Client: The target is DNA polymerase Ligase (LigD) from Nocardioides psychrotolerans: MGQHGAVSVRPVFVLHEHHRPRHHFDLRLEEHGVLRSWAVPKGLPTSSQHDRLAVAVDDHDLDHATYTDEHKEIADHGWWELLDRTDKRSLIELHGTAGARRYALIDTGRDWLVHLTKEQP

The starting antibody Fv is: VH: QVQLQQSGPELVKPGASVKMSCKASGYIFTFHHMGWVKQRTGQGLEWIGEINPRRGETYYNEKFKDKATLTADKSSNTAYMQLSSLTSEDSAVYFCARMLSPADPDDSYWGQGTTVTVSS VL: DIELTQSPASLSASVGETVTITCRASGNIDDFLAWYQQKQGKSPQLLVYKASNLADGVPSRFSGSGSGTQYSLKINSLQPEDFGSYYCQHIYQWPPFTFGGGTKLEIK

Predicted structure:
């Protein structure tokens, strides 16, 4: 448990775009001193009607949030907020370069899903 | 272009085992489950099971849990299915497929099938 | 496990006719139903996903509909290339992701 009450540190997120070995995205969320990471092969959902696959992958050091190279670029970045969490579902809000978007990260046991919620800030 | 290339036909004796392969290309192998489906001549499609090649986790139809063993080799982008204790009921075409799921409901890719014939 | 009951098991129809194939699930599958076409000696090909969405390259004479436990595939104005077998499959929540028993469509 970090700070009690108001949090002055905004945990970062980054959406990396990879072009090797094949085109895909990685969503990375700062939590507990690391970047928790999911590959999101088709990127974040743009419709509440169509969820996107997320593949949980290894954590990264926080330095990775700004990392780029000739095959990896930053598609979006900013800070994120946990709005609600249950055993299998995290409701999150990503504050990126184009504004805030709210998603559910859902661990189905078989896969993860990213769902664009109908309710948005 | 996603391709799933399956190994060639097998003629085997009752009681033996057979292991067939499914080589994937055109996508990141470790991002998607690989499924297996049985089809006897003139019959319908039966879902056998699937494997998460990243983690090695397997899911089986109860009917096939003692018949089929699914494995994957991440370094060669190849999924395998072994069928054991073969009988004439195991004579069929076996497909590998990158399976639809709630997380991936619209992408379907199938191999060409491997024919297994169990000689009586 | 969810069971899918597909009907009819077989049917014959003439070119130009309209046919409907049904798939009933033993429990709610919340539109997580796919339809496949399989031609003799070939692998299945996806026709419809999420109950009503046509896969890429599928002619508009195919349509899927339904909700809950009752689903249908409709083929308007049958063409000679539409003969073969048709299967529904559910992909609701958790494996096994079972198939319906199939429908063999013969064209006269």

Consultant: Every structure and binding outcome here is predicted from modelled interfaces rather than measured.

Client: Take H: and L: as the heavy and light chains, numbered sequentially, and leave target residues unprefixed. True or false: changing H:Arg54 to Lys would outperform the starting design, our first reference.

Consultant: False, it is predicted to underperform badly. In CDR-H2, H:Arg54 forms a salt bridge with Asp58, hydrogen-bonds to the Ala56 backbone and rests against Val57. Lysine yields no reliable pose. Charge alone seems insufficient, perhaps because arginine's flat, branched tip can reach several partners at once.

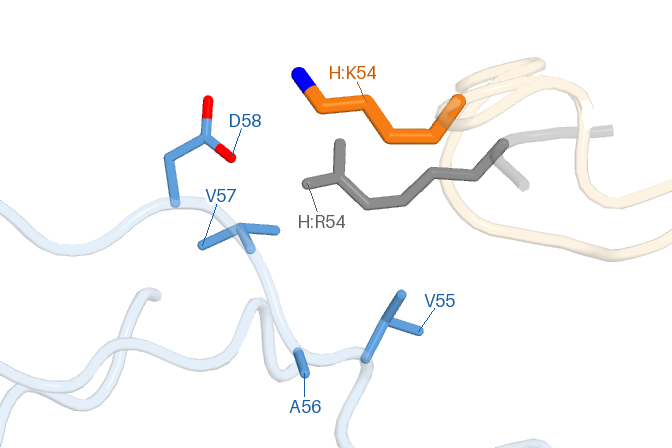
H:Arg54 (gray) to Lys (orange), with target residues Val55 to Asp58 in blue. In every panel, a dashed line is a polar contact in that particular model; only those that persist from model to model count as bonds in the text.

Client: Any binding benefit from H:Pro102 to Lys?

Consultant: No benefit or harm is predicted. This CDR-H3 proline grazes Leu113, whereas lysine packs against it. The H:Leu100 backbone gains a hydrogen bond to Arg110, but H:His33 and H:Ser101 lose theirs, and H:Ala103 loses its backbone bond to Leu53. The changes may cancel out.

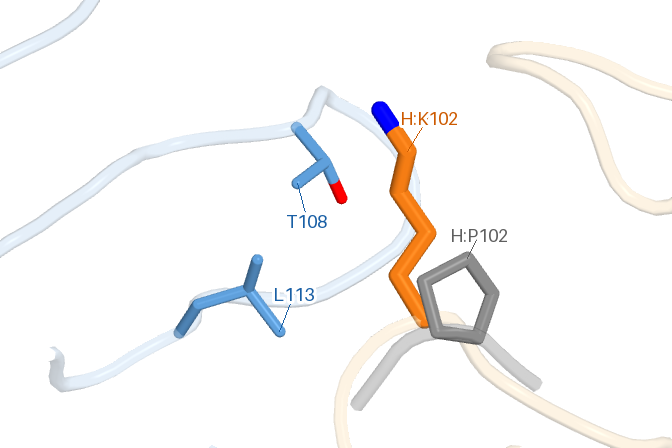
H:Pro102 to Lys, with the target's Thr108 and Leu113.

Client: So if I introduce H:Arg54 to Ile, does binding go down?

Consultant: Yes, predicted binding drops sharply, and again no convincing pose emerges. Isoleucine might suit Val57, but its short, nonpolar side chain cannot replace arginine's bonds to Ala56 and Asp58.

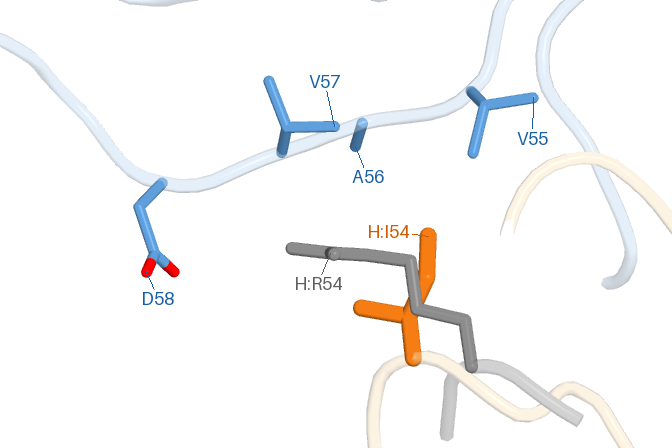
H:Arg54 to Ile, beside the target's Val55 to Asp58.

Client: Would H:Thr30 to Glu make the binder better?

Consultant: Probably, yes. Predicted binding improves, so this becomes the reference. The CDR-H1 threonine only brushes Val55 and glutamate makes no lasting target contact, which leaves the gain unexplained.

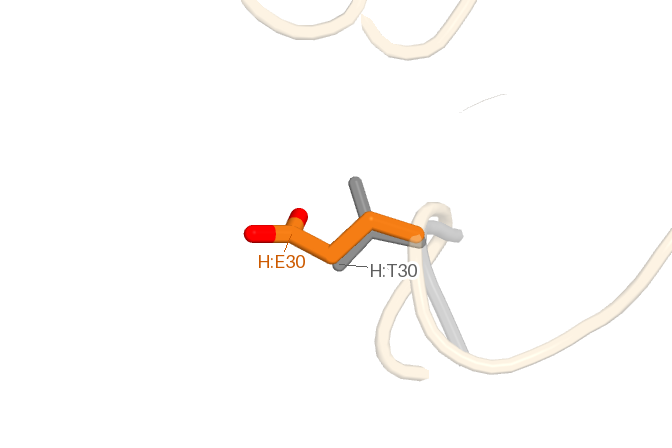
H:Thr30 to Glu, with no target residue near enough to draw.

Client: Is H:Phe31 to Tyr, together with H:Arg54 to Tyr, harmful or helpful?

Consultant: Harmful, the predictions say. H:Tyr31 keeps phenylalanine's packing against His24, Ala39, Pro41 and Val55. H:Tyr54 still meets Val57 and hydrogen-bonds to the Asp58 backbone, but the salt bridge and Ala56 bond disappear. That loss is a plausible cause, though neither substitution is isolated. A pose survives, hinting that a flat, polar side chain partly imitates arginine.

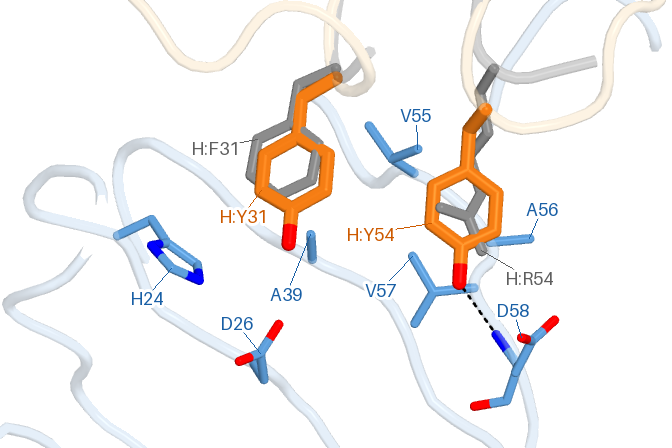
H:Phe31 to Tyr and H:Arg54 to Tyr, with target residues including His24, Ala39, Val57 and Asp58.

Client: True or false: pairing H:Ile28 to Thr with H:Phe31 to Tyr would beat the reference.

Consultant: False, it is predicted to fall far short, with no dependable pose. H:Ile28 normally lies against Pro21, Arg22 and His24, next to the patch H:Phe31 covers. Smaller, more polar threonine may weaken that packing, but tyrosine's added hydroxyl could share the blame.

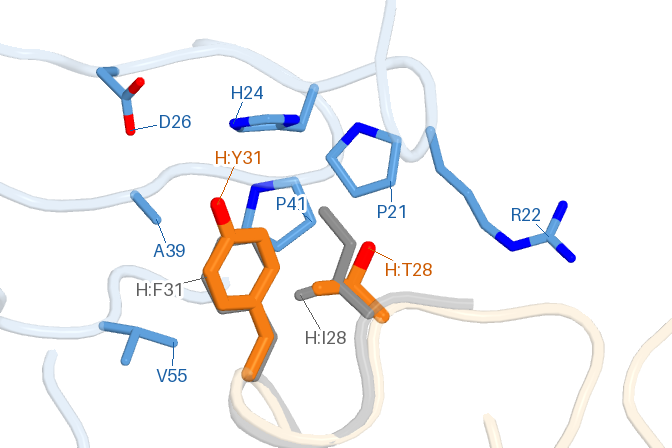
H:Ile28 to Thr and H:Phe31 to Tyr, with target residues including Pro21, Arg22, His24 and Pro41.

Client: Does H:Asp107 to Asn bring any binding benefit?

Consultant: None. It's a predicted liability. The aspartate belongs to an acidic CDR-H3 cluster forming salt bridges with Lys42, and asparagine hardly reaches that lysine. Since the two side chains are similar in size, the missing charge probably matters.

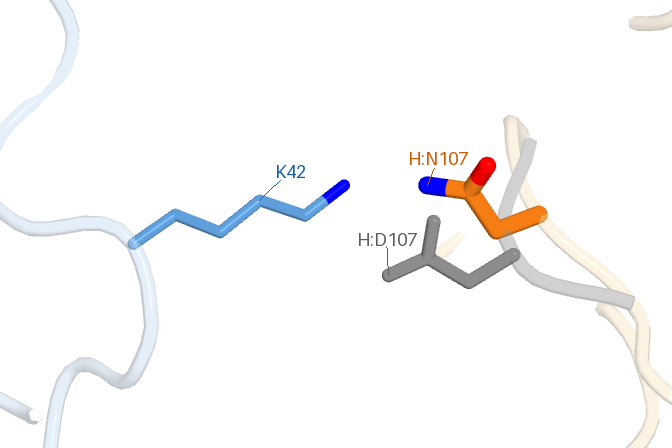
H:Asp107 to Asn, with the target's Lys42.

Client: If I introduce L:Pro95 to Arg, does binding go down?

Consultant: Yes, it is expected to drop steeply, and no credible pose is found. This CDR-L3 proline sits against Arg110. Arginine may crowd or repel that residue, and removing proline's rigid ring may also reshape the loop.

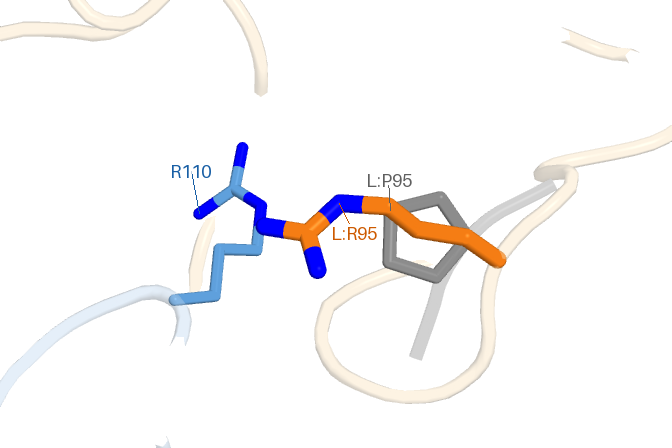
L:Pro95 to Arg, with the variant overlaid on the earlier pose beside the target's Arg110.

Client: Would H:Tyr59 to Arg improve the binder?

Consultant: Probably, yes. It is predicted to bind better and becomes the reference. The CDR-H2 tyrosine skims Gly109 and Arg110, while arginine packs against Arg110, and L:Pro95 loses its contact there. Arginines can stack, which might offset their like charges, but the contacts don't clearly explain the gain.

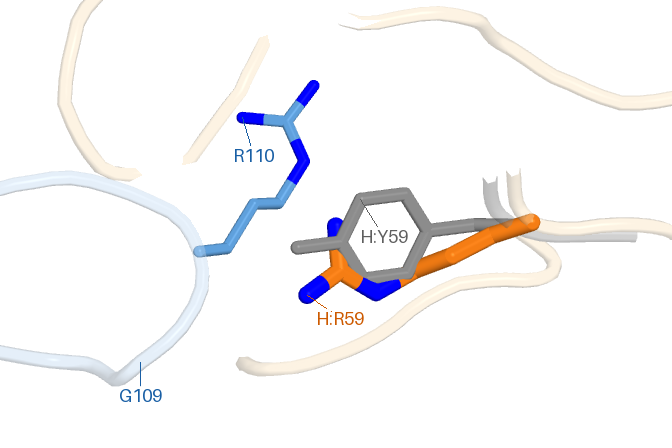
H:Tyr59 to Arg, with the target's Gly109 and Arg110.

Client: Is H:Pro102 to Lys plus L:Gln93 to Arg harmful or helpful?

Consultant: Neither, apparently; the predictions are about level. Lysine again packs on Leu113, while neither residue at L:93 holds a target contact. H:Arg59 gains a hydrogen bond to the Gly109 backbone, the H:Leu100 backbone bonds to Arg110, and H:Ala103 trades Asp111 for Arg52. Possibly offsetting this, H:Asp106 and H:Asp107 lose their salt bridges to Lys42.

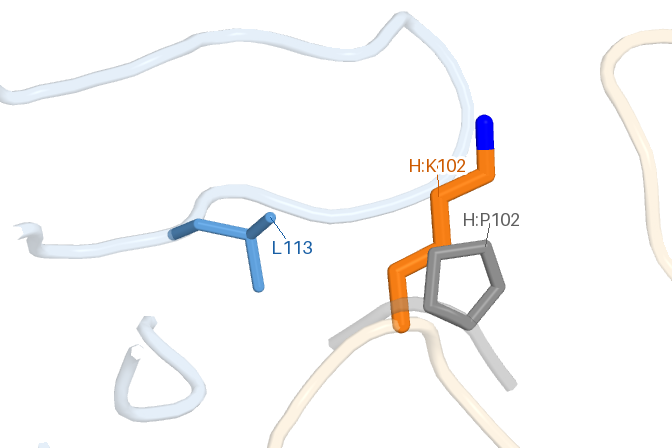
H:Pro102 to Lys, with the target's Leu113.

Client: True or false: H:Tyr27 to Gln with H:His32 to Asn would outperform the reference.

Consultant: False, predicted binding is far worse. Old and new residues alike touch the target only lightly, H:27 at Arg22 and H:32 around Leu53. Yet the pose shifts. H:Ile28 leaves Pro21 and Arg22, and H:Phe31 leaves Val55. New contacts, including a salt bridge from H:Arg55 to Asp58, don't compensate. One or both original rings may brace CDR-H1.

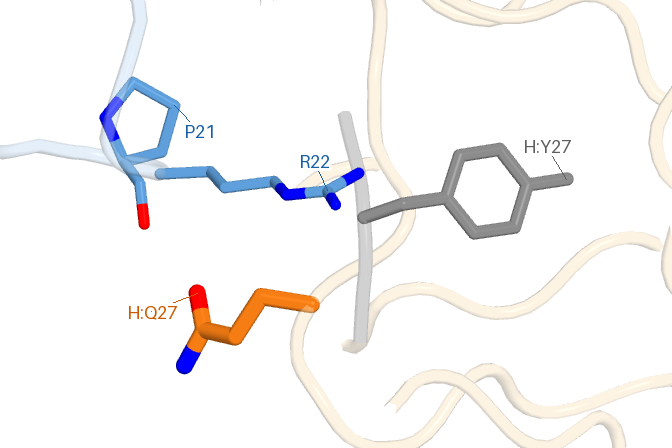
H:Tyr27 to Gln, with the target's Pro21 and Arg22.

Client: Any binding benefit from H:His33 to Trp?

Consultant: No benefit, no harm, as modelled. Both rings lie against Arg110. Tryptophan adds a hydrogen bond to Asp111, and H:Arg59's charge is no longer close to Arg110. Why these changes bring no gain is unclear, and the reference keeps histidine.

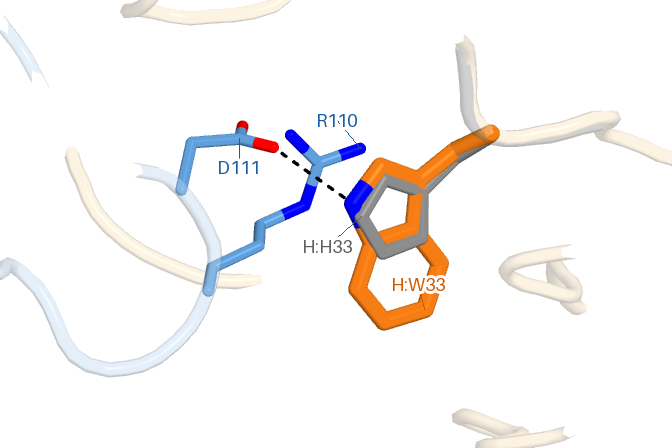
H:His33 to Trp, with the target's Arg110 and Asp111.

Client: So if I introduce H:Leu100 to Pro along with H:Pro102 to Lys, does binding go down?

Consultant: No, predicted binding goes up, making this the reference. Leucine has no stable target contact, whereas the H:Pro100 backbone hydrogen-bonds to Arg110, and H:Lys102 packs against Leu113. H:Ala103 swaps Asp111 for Arg52, and H:Arg59 withdraws from Arg110. The earlier lysine variants tied despite making the same backbone bond, so proline may help by stiffening the loop, though it is untested alone.

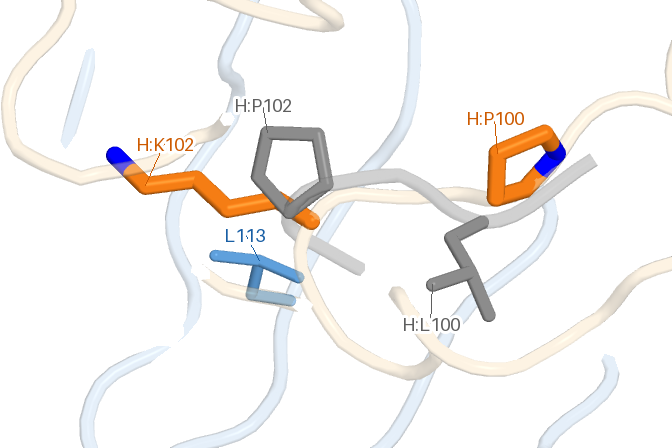
H:Leu100 to Pro and H:Pro102 to Lys, with the target's Leu113.

Client: Would H:Gly26 to Ser with H:His32 to Gln make the binder better?

Consultant: Probably not; it looks far worse in the predictions. Glycine's backbone hydrogen bond to Arg22 gives way to glancing contact, and glutamine loses histidine's light touch on Leu53. H:Tyr27 now packs on Arg22 and Pro41, but H:Ile28 slips off Pro21 and Arg22, and H:Arg54 loses its Ala56 bond. Either substitution could be distorting CDR-H1.

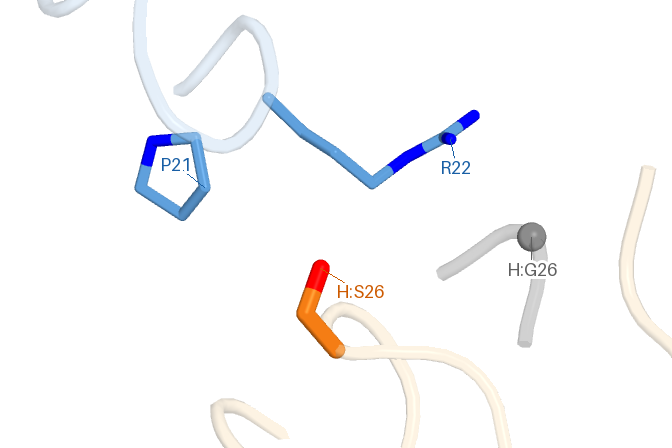
H:Gly26 to Ser, with the old binder overlaid on the new pose near the target's Pro21 and Arg22.

Client: Which design comes out best?

Consultant: The one carrying H:Thr30 to Glu, H:Tyr59 to Arg, H:Leu100 to Pro and H:Pro102 to Lys. It has a confidently modelled interface and is predicted to bind far better than the start: VH: QVQLQQSGPELVKPGASVKMSCKASGYIFEFHHMGWVKQRTGQGLEWIGEINPRRGETRYNEKFKDKATLTADKSSNTAYMQLSSLTSEDSAVYFCARMPSKADPDDSYWGQGTTVTVSS VL: DIELTQSPASLSASVGETVTITCRASGNIDDFLAWYQQKQGKSPQLLVYKASNLADGVPSRFSGSGSGTQYSLKINSLQPEDFGSYYCQHIYQWPPFTFGGGTKLEIK

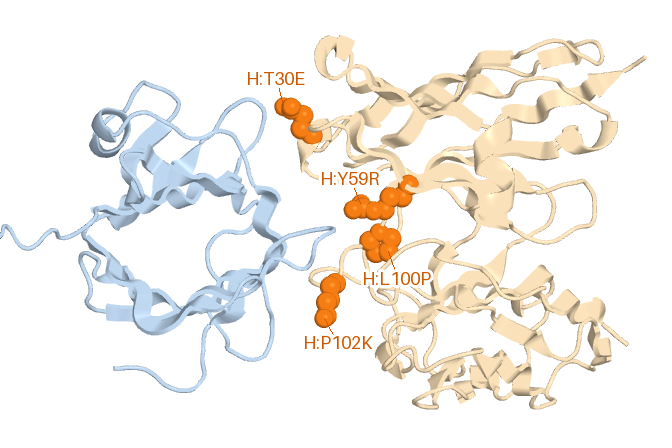
The final complex, with the target pale blue, the binder pale orange and the changed side chains as orange spheres.

Client: What does this target want from a binder?

Consultant: The predictions favor arginine at H:54, spanning Ala56 to Asp58, and hydrophobic H:Ile28 and H:Phe31 over the surface from Pro21 and His24 to Val55. Lys42 favors acidic partners. Removing the charge at H:107 is costly at that step, although only H:Asp104 retains its salt bridge in the final design.

Arg110 is best surrounded by the acid of H:Glu50, the backbone of H:Pro100 and the rings of H:His33, L:Trp94 and L:Phe97, with tryptophan tolerated at H:33. Nearby, H:Lys102, favored together with H:Pro100, covers Leu113, and H:Ala103 meets Arg52 and Leu53. H:Glu30 and H:Arg59 are worth keeping, though their roles are uncertain.

The predictions argue against replacing H:Arg54, even with lysine, and against arginine at L:95. They also favor leaving H:Gly26, H:Tyr27 and H:His32 alone, since the paired substitutions there dislodge neighbors that carry the interface.